Scientist: The design is a 63-residue minibinder against the 4-formylbenzenesulfonate dehydrogenase TsaC1/TsaC2 from Pseudomonadota.

The target is: MSQQSTIVIAGHAAGFGDALQERFEIGGYHVASVSRHGDKRWATDLRDPLAVARLFDKLDHDAPPVAGVVHNAMQFHRQPFMQTTAQTLQEVWQSMVMTAFNVSQQAVTRLQRQGGGSLLFSGASGSLRAGPQFSAFSSAKFALRGLCQALVREHSHEGIHVAHVIVDGLIHSERTTQRFAQADVAHMIEPSDLAEQYWQLFHQPRSVWTHELDVRPMAADA

The starting design is: HDDDDDDEEVNQELYQLYTELFRLKQSGDGDDDEIQKYINMILNILEENGDEDLAEDHFPYFI

Here is the predicted structure of the unmutated complex.
Amino acid sequence: MSQQSTIVIAGHAAGFGDALQERFEIGGYHVASVSRHGDKRWATDLRDPLAVARLFDKLDHDAPPVAGVVHNAMQFHRQPFMQTTAQTLQEVWQSMVMTAFNVSQQAVTRLQRQGGGSLLFSGASGSLRAGPQFSAFSSAKFALRGLCQALVREHSHEGIHVAHVIVDGLIHSERTTQRFAQADVAHMIEPSDLAEQYWQLFHQPRSVWTHELDVRPMAADA
Amino acid sequence: HDDDDDDEEVNQELYQLYTELFRLKQSGDGDDDEIQKYINMILNILEENGDEDLAEDHFPYFI
Repeated sequence: MSQQSTIVIAGHAAGFGDALQERFEIGGYHVASVSRHGDKRWATDLRDPLAVARLFDKLDHDAPPVAGVVHNAMQFHRQPFMQTTAQTLQEVWQSMVMTAFNVSQQAVTRLQRQGGGSLLFSGASGSLRAGPQFSAFSSAKFALRGLCQALVREHSHEGIHVAHVIVDGLIHSERTTQRFAQADVAHMIEPSDLAEQYWQLFHQPRSVWTHELDVRPMAADA
Repeated sequence: HDDDDDDEEVNQELYQLYTELFRLKQSGDGDDDEIQKYINMILNILEENGDEDLAEDHFPYFI
């Protein structure tokens, strides 16, 4: 009888999302990678709480028990504040905060029944510091960080590990190598190395849970 | 093809800007305003050259 569990990757960022999926599959998990346009089995608009509920009901029926979620939904937006509409702000917030809220509610319900599991959330440098033109993007990232802190405090005693990962670096890929000279590859974040950090967080012993991790590439020469 | 030569100039400019941005962030001494200036200079170049995929998919973590 299989003892396999499911990891839900909510929001598939190309490259890093692939590396996350690969790492957890190698580790023996079934991976449900969720986006609107990806794998048709799990395609879901995560902004819609009813769609998310149906996704998790389907996972209950069609997949091994959910052991956790990696929320990696990202909605880039850069625009001068006075040109940014309220509708745009709402859309960016929906994509990065509402999706996290919806997925977390469904996941927590299942993790409570199982006596624990993990919820990992991808942040950015803009989770800690907002720059010009990033009022929509960074306000959403700050809000996501706030949601994570609340979830830690409400659900840690239930065996649910909640962690927020501040990723502060350029993700290495063929595209980034094409545009940012090959000499700087060692100063980029390798997706497989980053995925290994998420894997390690997922398997941390309960006595030493990380609540927030700040990762960046090795510094250049002094 | 003329596009190859233009790409080299763009790549060189991006390299110089990225190198400064990376140095400022890793030093811990970087002024937030100066860091944000370099971020926006890089993003302007990416947008001008039709590289919105980089701006949207790979660079947002660094913002």

How does it sit?

Colleague: Helix 1 runs from the target's R179 and F180 toward its D168 and P217. Helix 2 lies along target R129, F134 and R78, while helix 3 and the tail reach target F76, L170 and R175. Every structure and binding effect we discuss is a computed prediction, not a measurement. Edits are always in the binder, and residues numbered above 63 belong to the target.

Scientist: Call the best design so far the template. The first trial makes D3T and H58D. D3 has no steady target contact, while H58 hydrogen-bonds to S173 and rests against T176. What happens?

Colleague: Predicted affinity increases, and both edits enter the template. D58 keeps those contacts, adding a backbone hydrogen bond with I171 and a salt bridge to R175, which binder D51 and D53 give up. T3 stays unengaged, so the acid beside R175 is the likelier cause, though it isn't isolated.

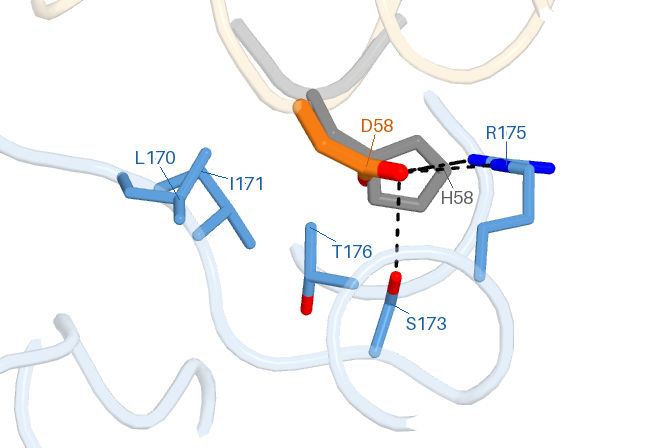
H58D near target I171, S173, R175 and T176, with the old side chain gray, the new one orange and target residues blue. Only one of the repeated predictions is pictured each time, with dashes for its possible hydrogen bonds; the text counts only contacts that most of the models share.

Scientist: What about N40H? The asparagine in helix 2 hydrogen-bonds to R78 and Q133.

Colleague: It is predicted to be helpful and is carried forward. Histidine still bonds to R78, reaches the P132 backbone, and lies against R78, Q133 and F134. A polar ring probably suits this patch by combining hydrogen bonding with a flat packing surface.

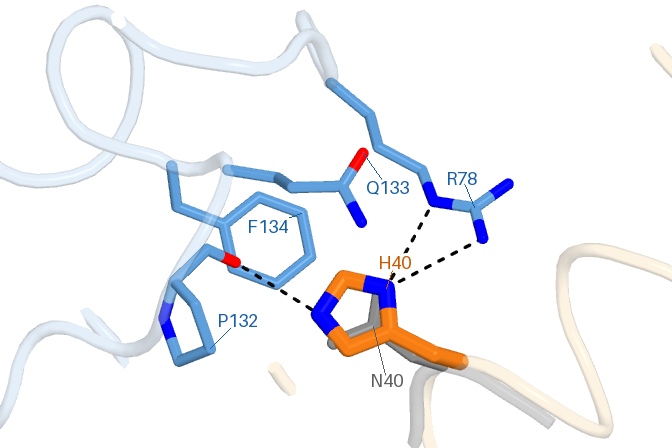
N40H with target R78, P132, Q133 and F134.

Scientist: And F62M with I63V? At the chain's end, F62 touches D168 and G169, and I63 touches F76 and F134.

Colleague: The pair comes out ahead in the prediction and joins the template. M62 lies on G169 and L170, while V63 keeps both phenylalanines and adds F137. Less bulky hydrophobic side chains may settle in better here, but either edit could be responsible.

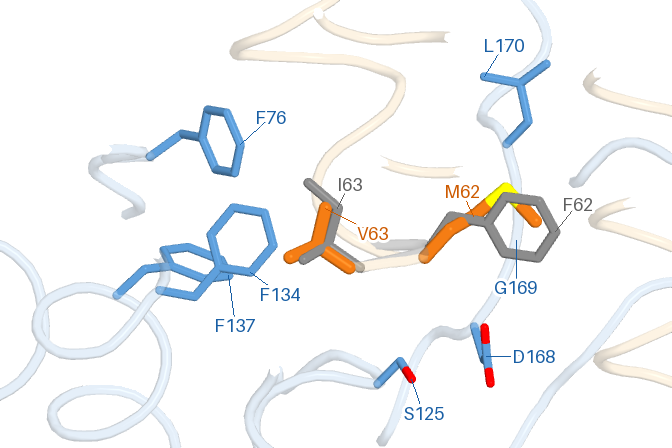
F62M and I63V with target F76, F134, F137, G169 and L170.

Scientist: Next come Q26E and E47D. Q26 in helix 1 touches A219, and E47 in helix 2 forms a salt bridge with R78.

Colleague: Predicted affinity is far lower, so neither is kept. The binder can't be placed reliably, leaving no contacts to interpret. An acid near target D168 might be repelled, or the shorter aspartate might miss R78.

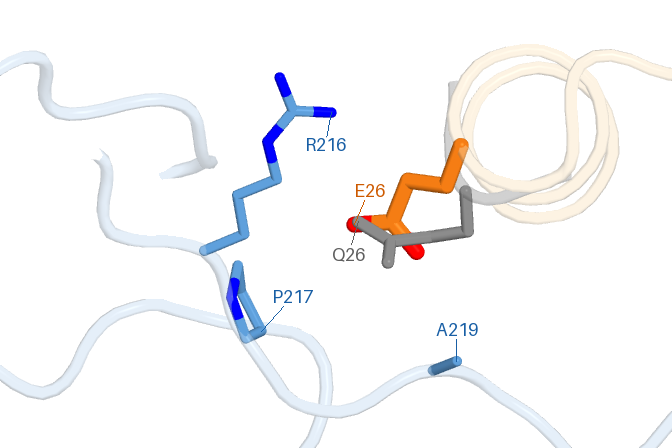
Q26E, laid onto the earlier design's pose, near target R216, P217 and A219.

Scientist: How does F22Y fare? That helix 1 ring sits against H187, P217, A219 and A220.

Colleague: It comes out far behind in the prediction, and the template stands. The edit adds only a hydroxyl, but the binding arrangement becomes uncertain, so contacts offer no explanation.

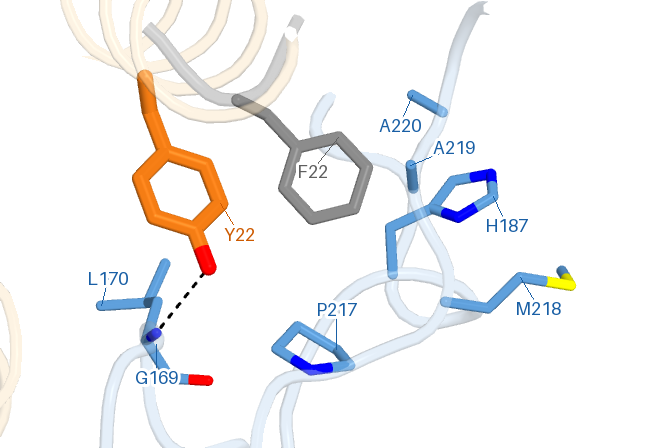
F22Y with target H187, P217, M218, A219 and A220.

Scientist: Suppose F22Y comes with Q26Y, replacing both that ring and the glutamine on A219?

Colleague: Together they are predicted to be harmless, about level with the template, which stays. Y22 keeps the ring's contacts and bonds to the M218 backbone. Y26 hydrogen-bonds to D168 and lies against R216, P217 and A219. Compared with F22Y alone, Q26Y makes up the loss, perhaps by anchoring this end of the helix.

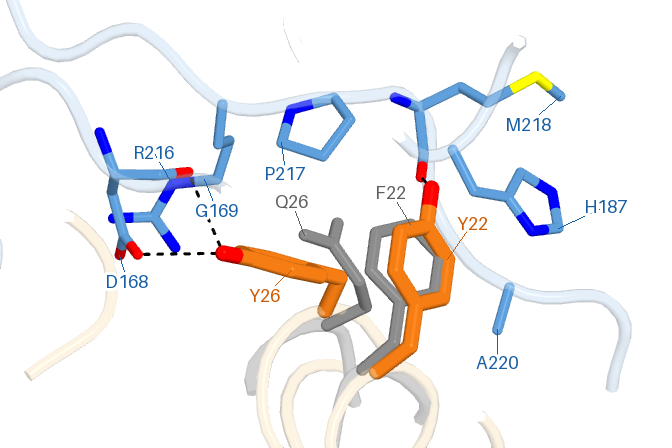
F22Y and Q26Y with target D168, H187, R216, P217 and M218.

Scientist: Now L43M, D51N and V63W. L43 in helix 2 touches F76, R78 and F134, loop residue D51 pairs with R179, and V63 meets F76, F134 and F137.

Colleague: These are expected to reduce affinity greatly and are dropped. M43 loses F134, N51 trades the salt bridge for a hydrogen bond, and W63 loses F137 despite its size. Poorer fit and the missing charge could both contribute.

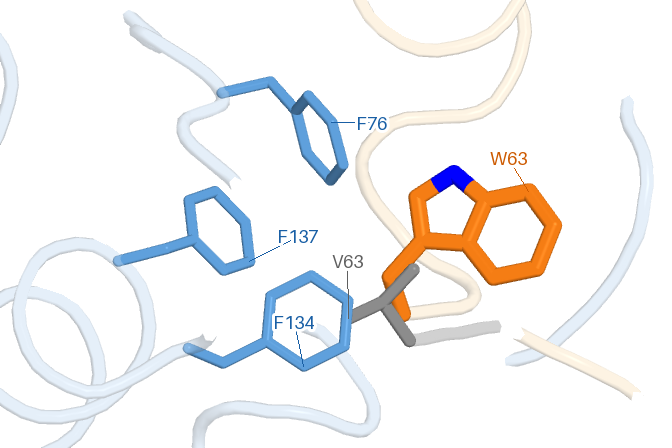
V63W with target F76, F134 and F137.

Scientist: What of Q26Y, Q36Y and P60A? Q26 touches A219, Q36 in helix 2 touches G131 and P132, and P60 in helix 3 touches M74 and F76.

Colleague: Predicted affinity is higher, making this the new template. Y26 again bonds to D168 and meets R216 and P217. Y36 spreads over the loop from R129 to F134, hydrogen-bonding to R129 and the G131 backbone. A60 keeps only F76. The tyrosines plausibly help by covering surface while satisfying polar groups, though each edit's share is unknown.

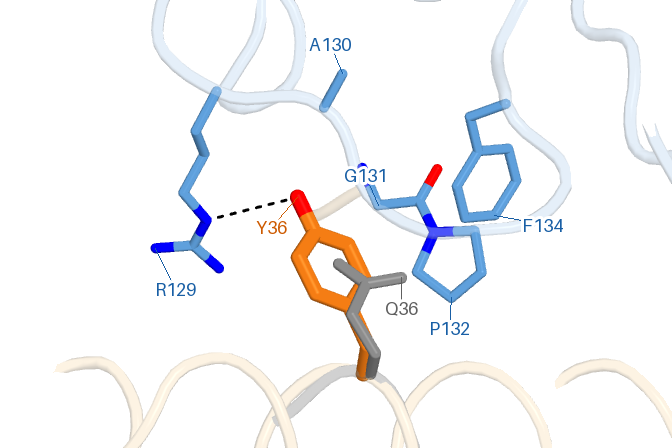
Q36Y with target R129, A130, G131, P132 and F134.

Scientist: Then N44W, D51V and Y61T? N44 bonds to R78 and D51 pairs with R179. Y61 nestles against M74, V167 and I171, with a backbone bond to S125.

Colleague: Predicted affinity decreases, and the template holds. W44 and V51 only graze their arginines. T61 keeps S125 and V167 and bonds to the G169 backbone, but loses M74 and I171. Each edit gives something up, so the cost may be shared.

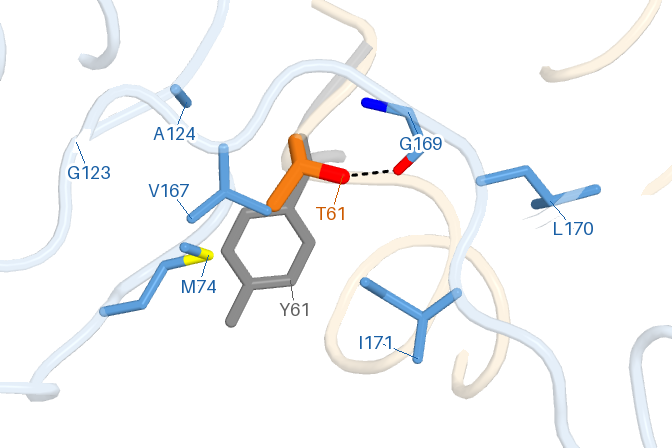
Y61T with target M74, V167, G169 and I171.

Scientist: How about N11Y and D58I? N11 in helix 1 bonds to R179 and the Q178 backbone, while D58 engages I171, S173, R175 and T176.

Colleague: They come out behind in the prediction and aren't kept. Y11 holds R179 but loses Q178. I58 touches L170 and T176 without the aspartate's hydrogen bonds or salt bridge, which suggests that hydrophobic contact is a poor substitute there.

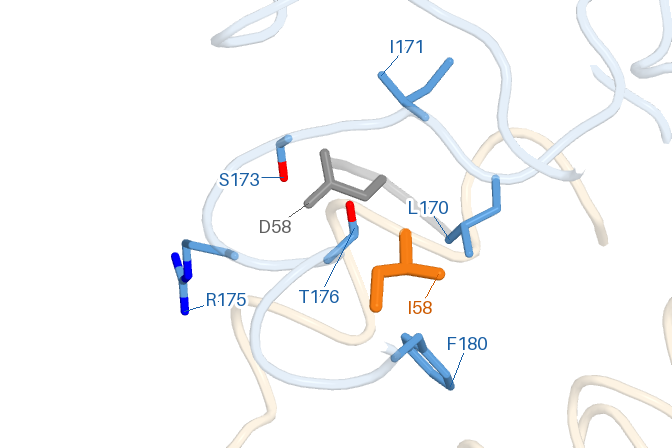
D58I with target L170, I171, S173, R175 and T176.

Scientist: What does F22S do, removing the ring that touches H187, P217, A219 and A220?

Colleague: Predicted affinity is about unchanged, and the template keeps F22. Serine touches A220 and bonds to its backbone, while binder R23 picks up A222 and Y26 picks up A219. Those gains may offset the missing ring.

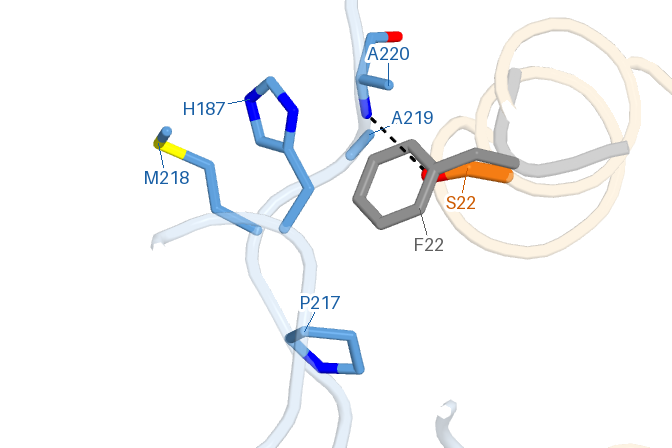
F22S with target H187, P217, A219 and A220.

Scientist: And V10D with L54Y? V10 in helix 1 just brushes R179, and L54 in helix 3 sits among R175, T176, R179 and F180.

Colleague: The pair is predicted to be harmful and is left out. D10 makes no lasting contact, and Y54 loses T176 and F180. Helix 1 also loses its bonds to Q178 and Q182, so the larger ring may fit badly, though the new acid could contribute.

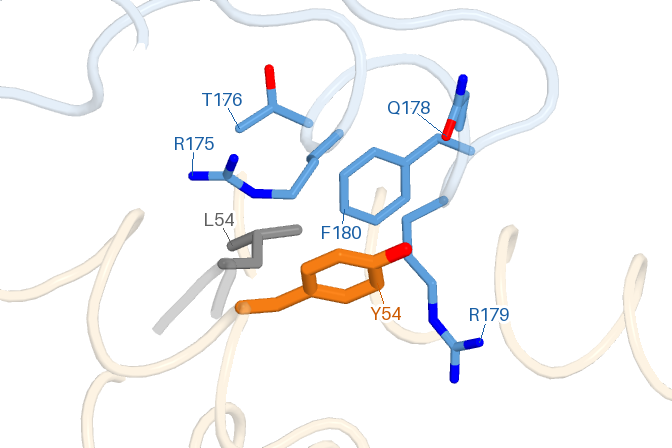
L54Y with target R175, T176, R179 and F180.

Scientist: Consider L54I with D58N, changing that same leucine and the aspartate that holds S173 and R175.

Colleague: Predicted affinity decreases sharply, so the template stays. I54 loses T176. N58 bonds to I171 and T176 but gives up S173 and the salt bridge. Since asparagine is nearly aspartate's shape, charge is a plausible factor, although isoleucine's branching could also disturb the helix.

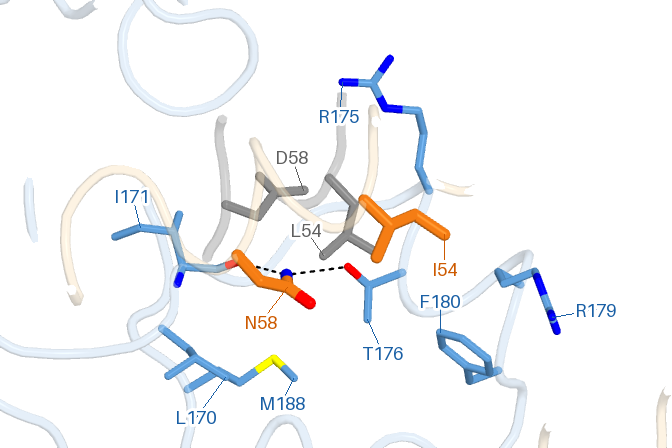
L54I and D58N with target I171, R175, T176, R179 and F180.

Scientist: What happens with N44D and A60R? N44 hydrogen-bonds to R78, and A60 rests on F76.

Colleague: Predicted affinity is lower, and neither is adopted. D44 gains a salt bridge to R78, but R60 leaves F76 for M74, and helix 1 loses its bonds to Q178 and Q182. A long, charged side chain may be ill suited to the hydrophobic patch around F76.

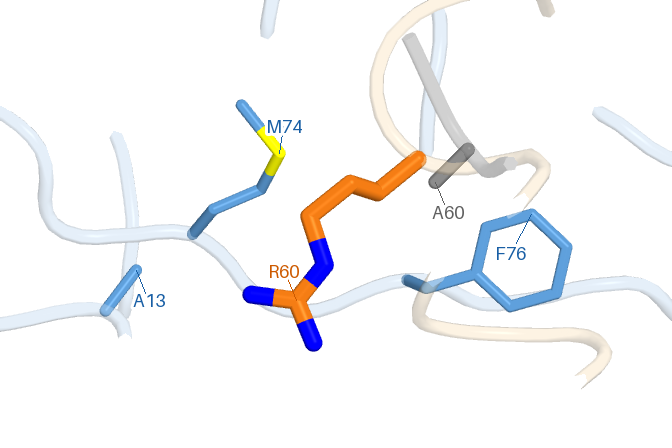
A60R with target A13, M74 and F76.

Scientist: And D32Q with A60I? D32 in helix 2 pairs with R129, and A60 again starts on F76.

Colleague: This trial comes out far behind in the prediction and is set aside. Q32 touches R129 without a salt bridge. I60 reaches M74, Q75, F76 and F137, yet binder L14 loses F180. The lost charge, or a shift caused by the added bulk, may outweigh the extra packing.

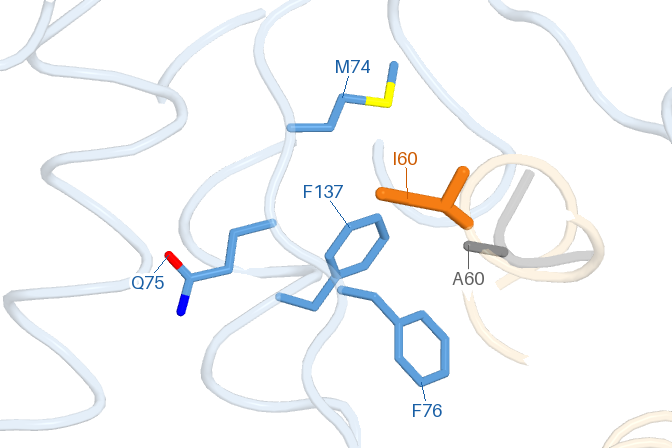
A60I with target M74, Q75, F76 and F137.

Scientist: Now L14D, E56D and F59Y. L14 in helix 1 lies against R179 and F180. In helix 3, E56 touches F76 and F59 touches L170.

Colleague: They are predicted to be very harmful, and none is kept. D14 retains only F180, D56 stays on F76, and Y59 moves from L170 to F76. Placing a charge against F180 is probably costly, but helix 3's contacts shift too, so the cause isn't isolated.

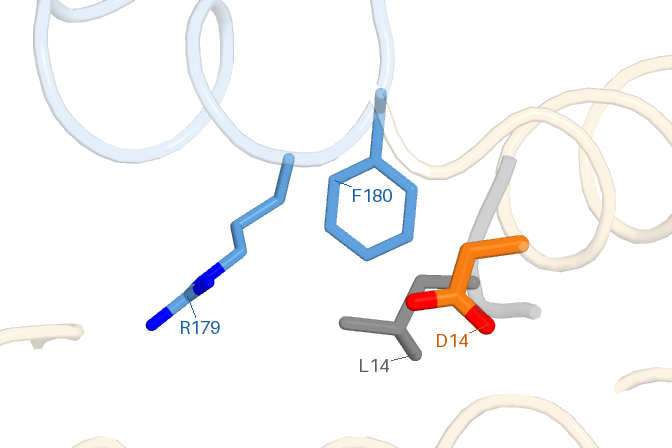
L14D with target R179 and F180.

Scientist: What about N11Y with F22L? N11 bonds to Q178 and R179, and F22 spans H187, P217, A219 and A220.

Colleague: They are expected to reduce affinity, leaving the template as it is. Y11 merely leans on R179, L22 keeps only H187 and A220, and Y26 loses a bond to D168. Since serine is tolerated at 22, I suspect N11Y, though leucine may carry its own cost.

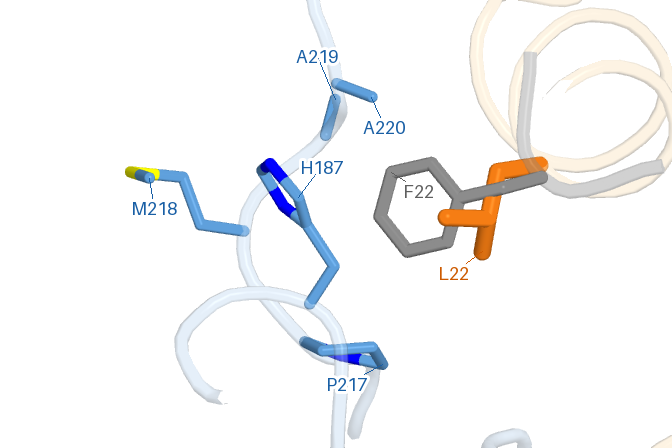
F22L with target H187, P217, A219 and A220.

Scientist: And K25Y? This helix 1 lysine bonds to S125 and forms a salt bridge with D168, but sits near the like-charged R129.

Colleague: Predicted affinity is much lower, so K25 stays. Tyrosine hydrogen-bonds to D168 and has a backbone bond with R216, but the salt bridge and S125 bond vanish, as do helix 1's bonds to Q178 and Q182. Lysine's pairing apparently outweighs any repulsion from R129.

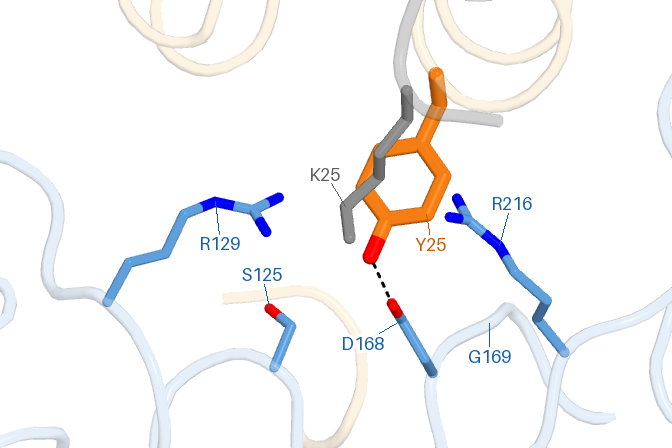
K25Y with target S125, R129, D168 and R216.

Scientist: Which design is best overall?

Colleague: The one carrying D3T, Q26Y, Q36Y, N40H, H58D, P60A, F62M and I63V. Its predicted affinity is far higher than the starting design's, and its interface is modelled with confidence.

Its sequence is: HDTDDDDEEVNQELYQLYTELFRLKYSGDGDDDEIYKYIHMILNILEENGDEDLAEDDFAYMV

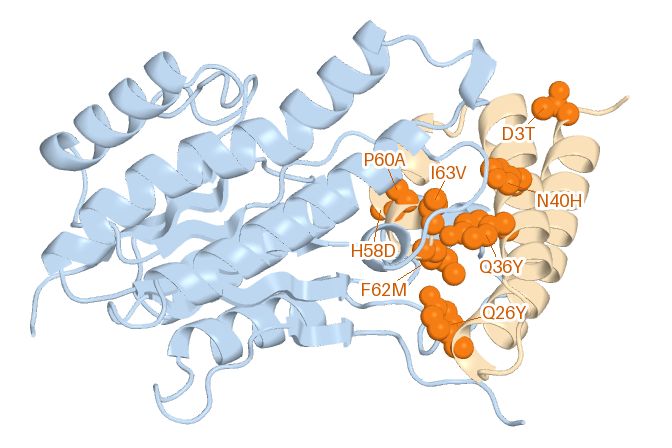
The whole final complex, with the target pale blue, the binder pale orange and side chains that differ from the start as orange spheres.

Scientist: So what does this target want from a binder?

Colleague: The predictions favor matched charges: lysine at binder position 25 for target D168, and acids at 32, 47, 51 and 58 for R129, R78, R179 and R175, respectively. Along the target's loops, they favor rings that also hydrogen-bond, with tyrosine at 26 and 36 and histidine at 40.

They also favor hydrophobic side chains of fitting size: binder L14 and L54 against F180, L43 and V63 against F76 and F134, Y61 against M74 and I171, and M62 against L170. Position 11 seems suited to a small polar residue and 60 to alanine, while 22 accepts phenylalanine or serine.

The evidence is clearest at 22, 25, 26 and 40, where single changes can be compared, and the rest is inferred from grouped edits. The predictions argue against removing the salt bridges, putting acids at 14 or 26, adding bulk at 54, 60 or 63, and using tyrosine at 22 without tyrosine at 26.